Student: The target is an SCP2 domain-containing protein from Hyphomicrobiales.

Target sequence: MTPSPDATDDAVTRAFAGLPALLDEAPRLVARGRLLDCDCLIGPMARPFHAAIRAGRIVELAPSPVLMRSWRFSYRATPQAWSAYWQAEPKPGWHDLLALTKRGEAVLEGDLHPFMAHLQYFKDLLALPRQHFAAAVS

Starting nanobody sequence: EVQLVESGGGLVQPGGSLRLSCAASGGDTTFDLVGWFRQAPGKEREFVAAIIPDLGLSAYADSVKGRFTISADNSKNTAYLQMNSLKPEDTAVYYCAKWNGTTGDDWGQGTLVTVSS

Predicted starting complex, target first:
């Protein structure tokens, strides 16, 4: 049985909410971001999280609404796109953060310096839920 | 497998200019996102500039803003870094990096830039 759109949105929101804990279990990834201090928006298109990253660790992750919070860049995608991206073997076109933007499923905006300067960090960070996501929604 | 080859490095006087090139061959040669990084002796590799050509969006390290310009030409599978008003502090090995959506980013072997009076 295919999960409802609301169930997918809930699972994606939970996956993002758990991201700081996953990152704490990934010391090599934290070390990769040791020079990164950045506030950014990441998450579902309509209800992203505000992440405060300091020395590669998420020191605060605040759910929407994110009013009165400044941020450098935003990467937001539909819950369907996150679900597809987090499959163990994502289909072509759903496997890559920039492919998602080309499909119109994600929006990358703002001051992109931190994202571009730390590409591998953000690729690995946003892929962390892949470890457990498919099992959690099945 | 894509291969990236940097060129255009060399020895230049302070205030001079160089244009670095990064040519992609083999594999997927399209630059969806391409960047330049540099590493000086005894220092960590640092971000210099990057561009997403399809969106016309670019970013620069503060130390190079106004002096360096990144561009890419996907019809030639080549990215460029125009470096003007060079300073001794710009001395480093410069690396090109290309976004790879299926594995880690692809990197070139580097080209040495020396700025010395």

Tutor: All structures and binding outcomes here are computed predictions, with no experimental support.

Student: Numbering each chain sequentially, what does the nanobody substitution D105S do?

Tutor: D105, in CDR3, forms a salt bridge with the target's K123. With serine, the modelled interaction gets much weaker, and no reliable pose emerges. Serine probably gives up the charge pairing while being too small to offer much in return.

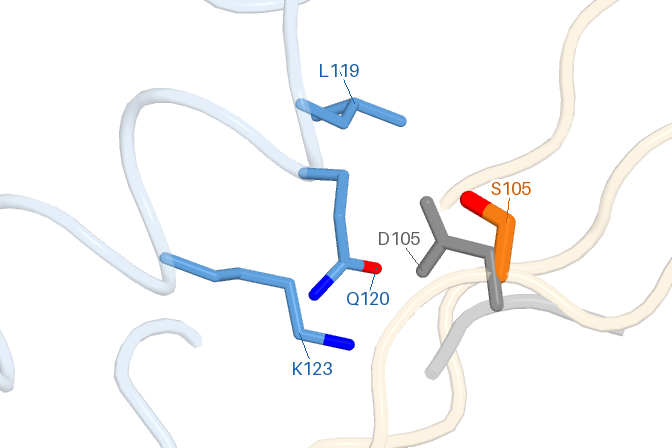
D105S, overlaid on the parent's pose, is shown near target L119, Q120 and K123, with the old side chain gray, the new one orange and target residues blue. Only one of the repeated predictions is pictured each time, with dashes for its possible hydrogen bonds; the text goes by what most predictions agree on, which may be fewer bonds.

Student: What about D54G in CDR2?

Tutor: D54 only grazes the target's K102. The variant is a poorer predicted binder and cannot be placed with confidence. So faint a contact hardly explains that, though glycine may loosen the loop.

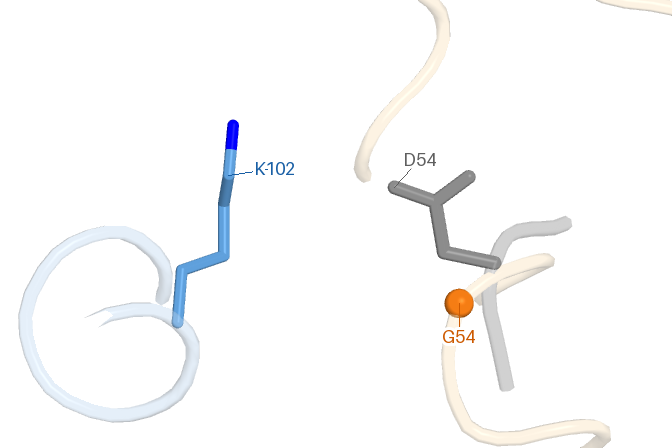
D54G is shown beside target K102.

Student: And D32S+D54H?

Tutor: D32, in CDR1, has a salt bridge to the target's K102, the lysine that D54 brushes. Predicted binding is greatly improved, and this becomes the parent sequence. S32 just reaches target L98, while H54 hydrogen-bonds to target T101 and rests against K102. The nanobody's L55 also gains packing against target L108. Histidine's ring and polar nitrogens may seat CDR2 well enough to outweigh the lost salt bridge, but neither substitution can be credited alone.

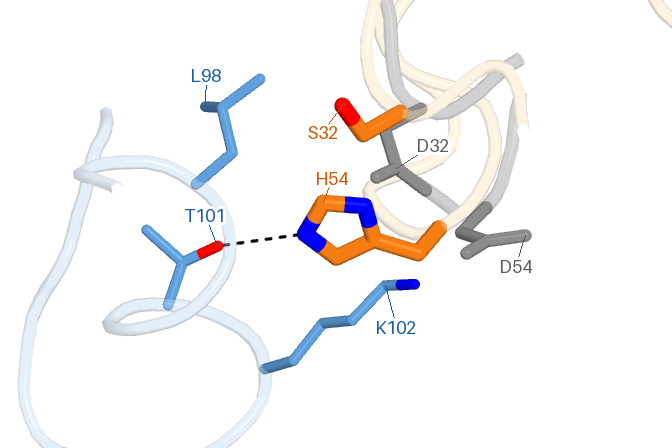
D32S+D54H is shown with target L98, T101 and K102.

Student: How does T103Y fare?

Tutor: T103, in CDR3, has a backbone hydrogen bond with the target's K123. The substitution is predicted to be deleterious. That bond disappears, and tyrosine makes only glancing contact with target Q120. The bulky ring may shift the loop without finding a surface to lie on.

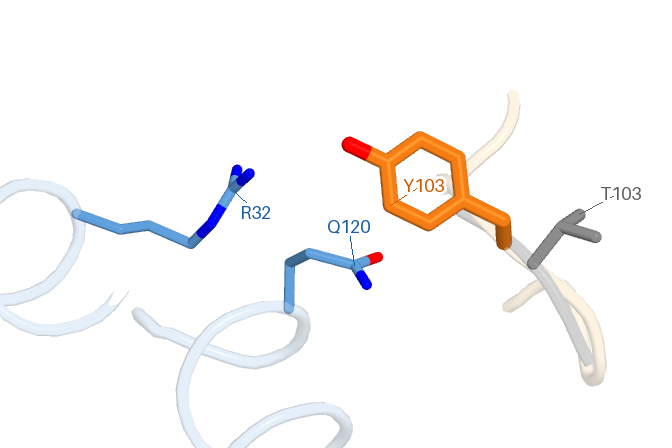
T103Y is shown with target R32 and Q120.

Student: What happens with L55S+D105K?

Tutor: L55 lies against the target's L108, while D105 has its salt bridge to target K123 and now a backbone hydrogen bond with Q120. Predicted binding is sharply reduced, leaving no dependable pose. Serine removes a hydrophobic side chain, and lysine puts a positive charge near K123, so either or both could be responsible.

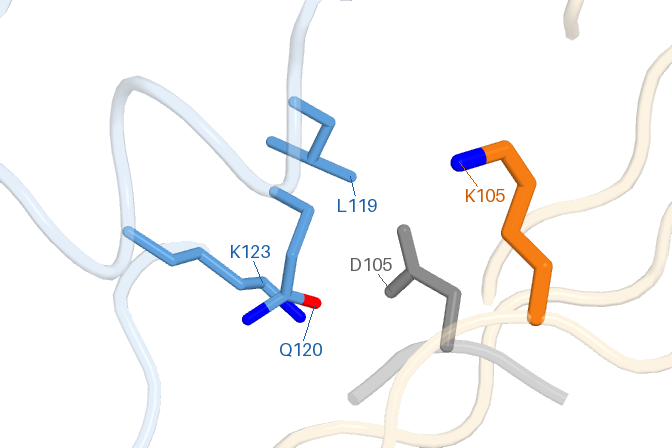
D105K is shown with target L119, Q120 and K123.

Student: Next is L57F, in CDR2.

Tutor: L57 packs against the target's L112. Phenylalanine makes a far poorer predicted binder, with no trustworthy placement. Both residues are hydrophobic, so shape is the likelier problem: a broad, rigid ring may not fit where leucine does.

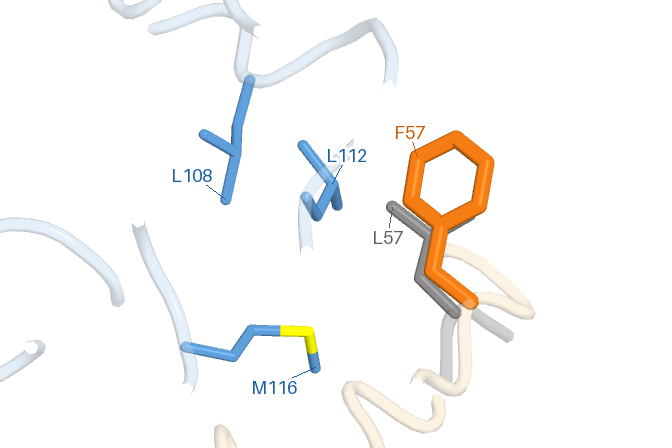
L57F is shown with target L108, L112 and M116.

Student: What about D105Y?

Tutor: The parent's D105 still pairs with target K123 and bonds through its backbone to Q120. With tyrosine the modelled interaction gets stronger, so the substitution is carried forward. Y105 hydrogen-bonds to the backbone of target M116. The nanobody's W99 gains packing on target Q120 and loses it on L97, and its N100 loses a backbone bond to K123. The salt bridge thus appears replaceable when the new side chain is large enough to lie along the target's helix, which serine is not.

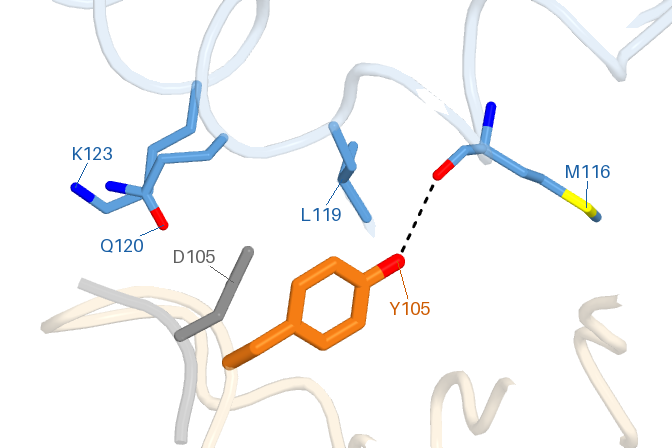
D105Y is shown with target M116, L119, Q120 and K123.

Student: And L33F, in CDR1?

Tutor: L33 nestles against the target's L98 and L119. This substitution is predicted to be strongly deleterious. F33 keeps both partners and adds target M116, and the nanobody's G101 gains a backbone bond to target H95. However, W99 loses its packing on target L98, and Y105 its bond to M116. The larger ring seems to displace its neighbors from a patch that is already well filled.

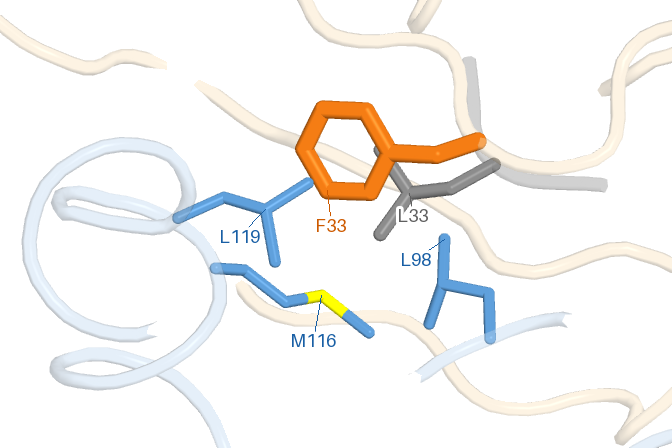
L33F is shown with target L98, M116 and L119.

Student: What does S32R+G101D do?

Tutor: In the parent, S32 sits against target L98, and G101 in CDR3 skims target H95, D96 and K123. The modelled interaction gets much weaker. R32 scarcely reaches L98. D101 hydrogen-bonds to H95 and packs against it and D96, bringing like charges together. The nanobody's W99 trades packing on target Q120 for D96, and N100 regains its bond to K123, but L55 leaves target L108. Repulsion from D96 is a plausible cause, although the arginine may contribute.

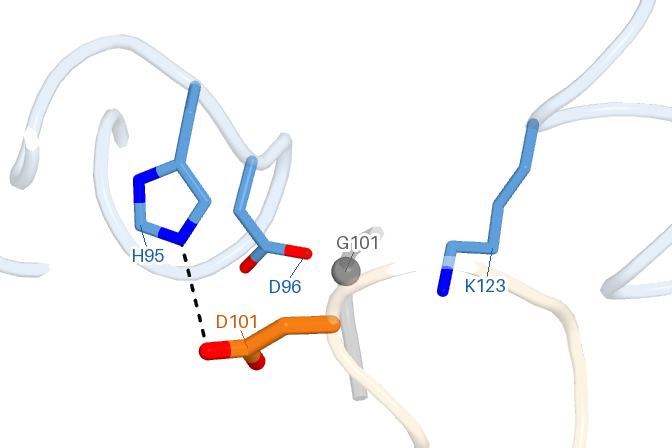
G101D is shown with target H95, D96 and K123.

Student: How about A50N?

Tutor: A50, in CDR2, packs against the target's M116. Predicted binding is greatly reduced, and the pose becomes uncertain. Asparagine probably forces a larger, polar group into a tight hydrophobic contact.

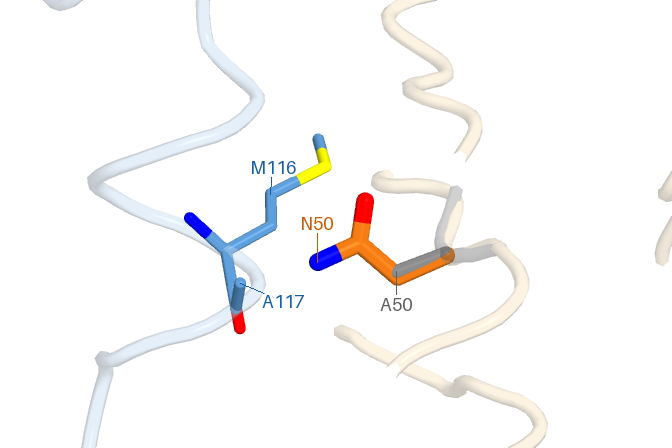
A50N, overlaid on the parent's pose, is shown with target M116 and A117.

Student: And I51V+L57E?

Tutor: I51 has only marginal contact with target M116, and L57 rests on target L112. The variant is a much poorer predicted binder, without a credible pose. Glutamate may be unwelcome near the target's E109 and backbone carbonyls, but valine could also disturb the support for CDR2.

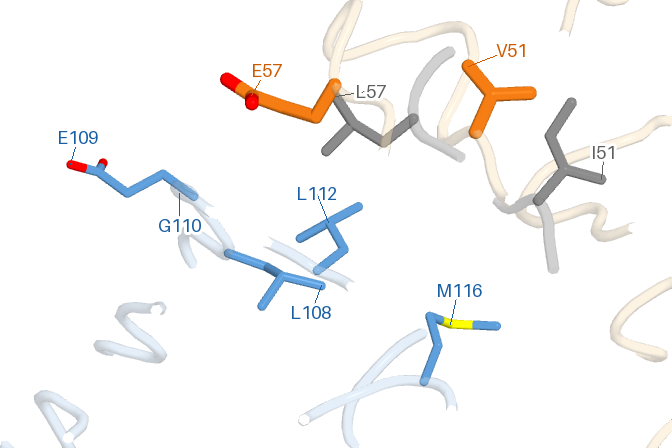
I51V+L57E is shown with target L108, E109, G110, L112 and M116.

Student: What about L57R?

Tutor: Again the starting point is leucine against target L112. Arginine is predicted to be beneficial and joins the parent sequence. R57 keeps that packing and adds a hydrogen bond to the backbone of target G110, while the nanobody's Y105 loses its bond to M116. Arginine's slender, flexible chain can probably follow L112 where a ring cannot, with a positive tip that suits the nearby backbone.

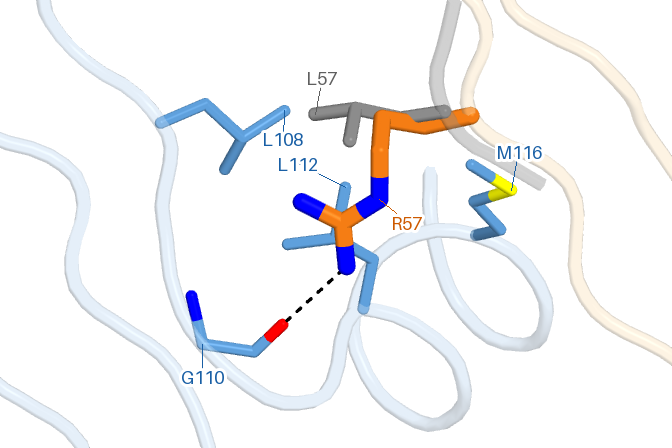
L57R is shown with target L108, G110, L112 and M116.

Student: What comes of H54G+A59Y?

Tutor: H54 bonds to target T101 and leans on K102, while A59 packs against target H113 and M116. The modelled interaction gets far weaker, and no convincing pose remains. Glycine removes the histidine's contacts, and tyrosine may be too large to fit against the helix. Their shares cannot be separated.

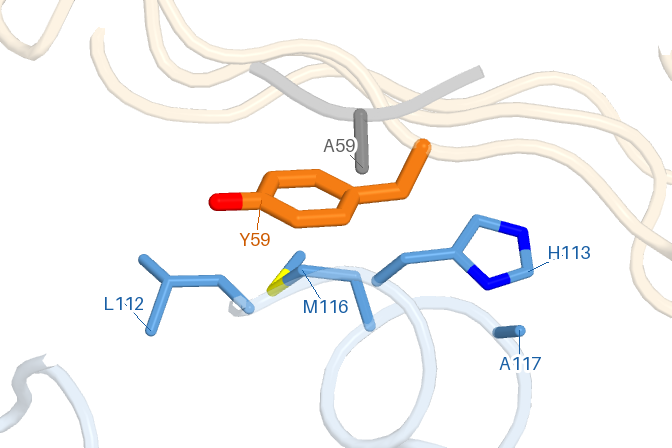
A59Y is shown with target L112, H113, M116 and A117.

Student: And R57K+Y105F?

Tutor: R57 engages target G110 and L112, while Y105 now only brushes target M116, L119 and Q120. Predicted binding is essentially unchanged, so the parent stays. K57 keeps the L112 packing without the G110 bond, F105 settles against L119, and the nanobody's S32 gains packing on target L98. Neither that bond nor tyrosine's hydroxyl seems essential, though the two substitutions could offset each other.

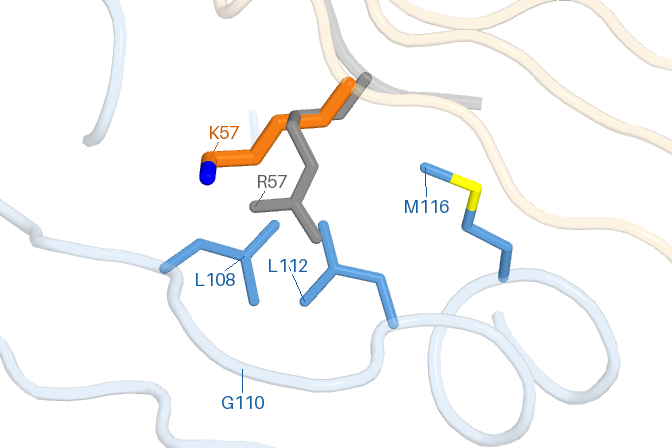
R57K is shown with target L108, G110, L112 and M116.

Student: What does Y105I do?

Tutor: It replaces the tyrosine's light contacts with target M116, L119 and Q120. The substitution is predicted to be neutral and is not kept. I105 packs on L119, the nanobody's S32 meets target L98, and its W99 shifts from target Q120 toward D96 and L97. Hydrophobic bulk appears to suffice here, aromatic or not.

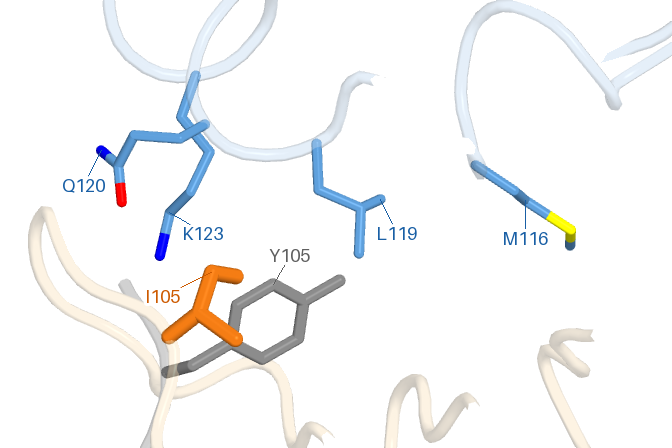
Y105I is shown with target M116, L119, Q120 and K123.

Student: How does T30F+T103V fare?

Tutor: T30, in CDR1, grazes target K102, and T103 now only grazes target Q120 and K123. The variant is a far poorer predicted binder. F30 and V103 keep the same faint contacts, and the nanobody's G104 and Y105 even gain hydrogen bonds involving target Q120 and M116, respectively. The contacts do not explain this result.

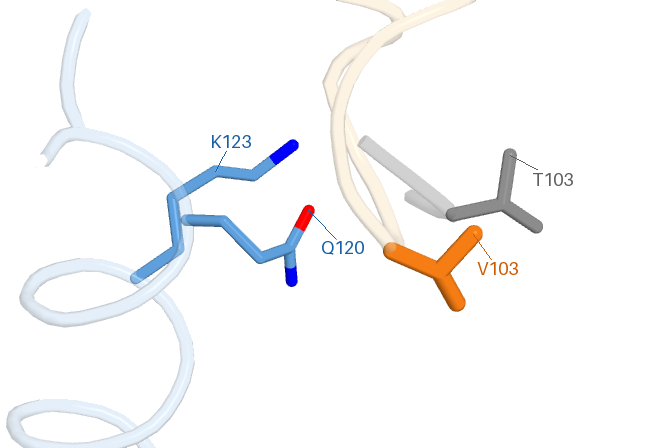
T103V is shown with target Q120 and K123.

Student: What about A59V+G101P?

Tutor: A59 sits against target H113 and M116, and G101 lightly touches target H95, D96 and K123. Predicted binding is reduced. V59 adds target L112, P101 packs on H95 and D96, and the nanobody's L33 reaches M116. However, framework residue F47 loses its packing on H113 and M116. Valine may crowd F47 off the helix, or proline may constrain CDR3.

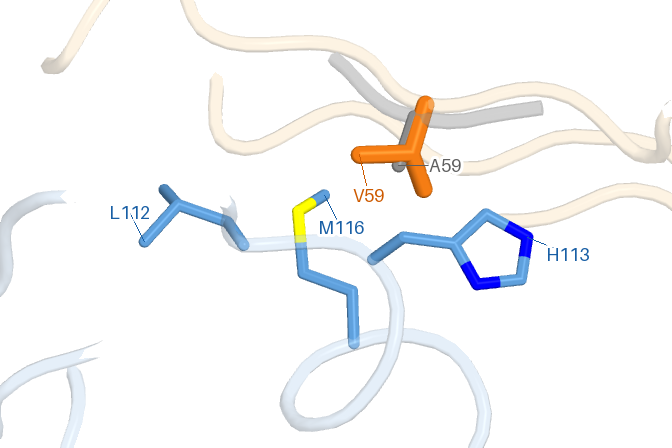
A59V is shown with target L112, H113 and M116.

Student: And T102I+T103S?

Tutor: T102 has a backbone hydrogen bond with target K123, and T103 skims target Q120 and K123. The pair is predicted to be neutral, leaving the parent in place. I102 keeps the bond and adds packing on target H95, while S103 stays peripheral. A bond made through the backbone can plausibly survive a change of side chain.

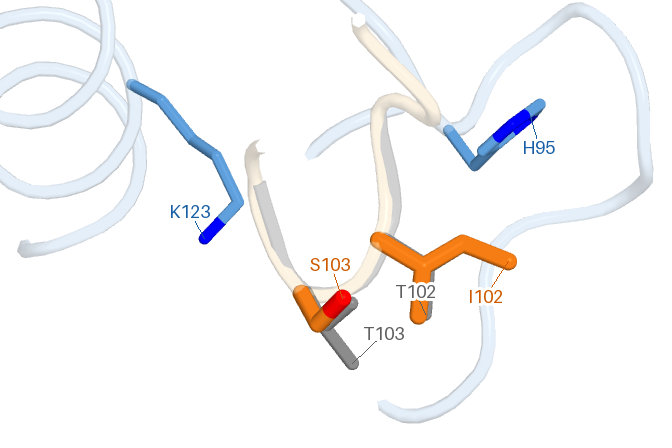
T102I+T103S is shown with target H95 and K123.

Student: Which design is best overall?

Tutor: It carries D32S+D54H+L57R+D105Y and is a much better predicted binder than the starting nanobody, with a confidently modelled interface.

Final sequence: EVQLVESGGGLVQPGGSLRLSCAASGGDTTFSLVGWFRQAPGKEREFVAAIIPHLGRSAYADSVKGRFTISADNSKNTAYLQMNSLKPEDTAVYYCAKWNGTTGYDWGQGTLVTVSS

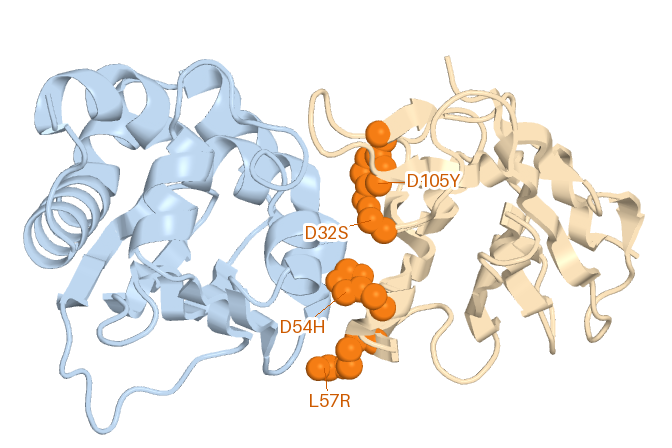
The final complex is shown with the target pale blue, the nanobody pale orange and the side chains that differ from the start as orange spheres.

Student: What does this target want from a binder?

Tutor: The predictions favor a closely fitted hydrophobic center. The nanobody's L33 and W99 cover target L98 and L119, while F47, A50, I52 and A59 gather around target M116. Leucine suits position 33, and alanine suits 50 and 59, although larger residues at 59 appear only in paired substitutions.

Around that center, they favor nanobody H54 against target T101 and K102, together with S32, and L55 against target L108. Position 57 suits a long, flexible, positive side chain beside target L112, and 105 suits tyrosine or another sizable hydrophobic residue near target L119. The nanobody's E44 pairs with target R34, its W99 bonds to D96 and its T102 backbone bonds to K123, though E44 and W99 are never varied.

The predictions argue against phenylalanine at nanobody position 33 or 57, asparagine at 50, glycine at 54, tyrosine at 103 and serine at 105. Less certainly, they discourage acidic residues at 57 or 101 and lysine at 105. Overall, they favor side chains that add contact without displacing their neighbors.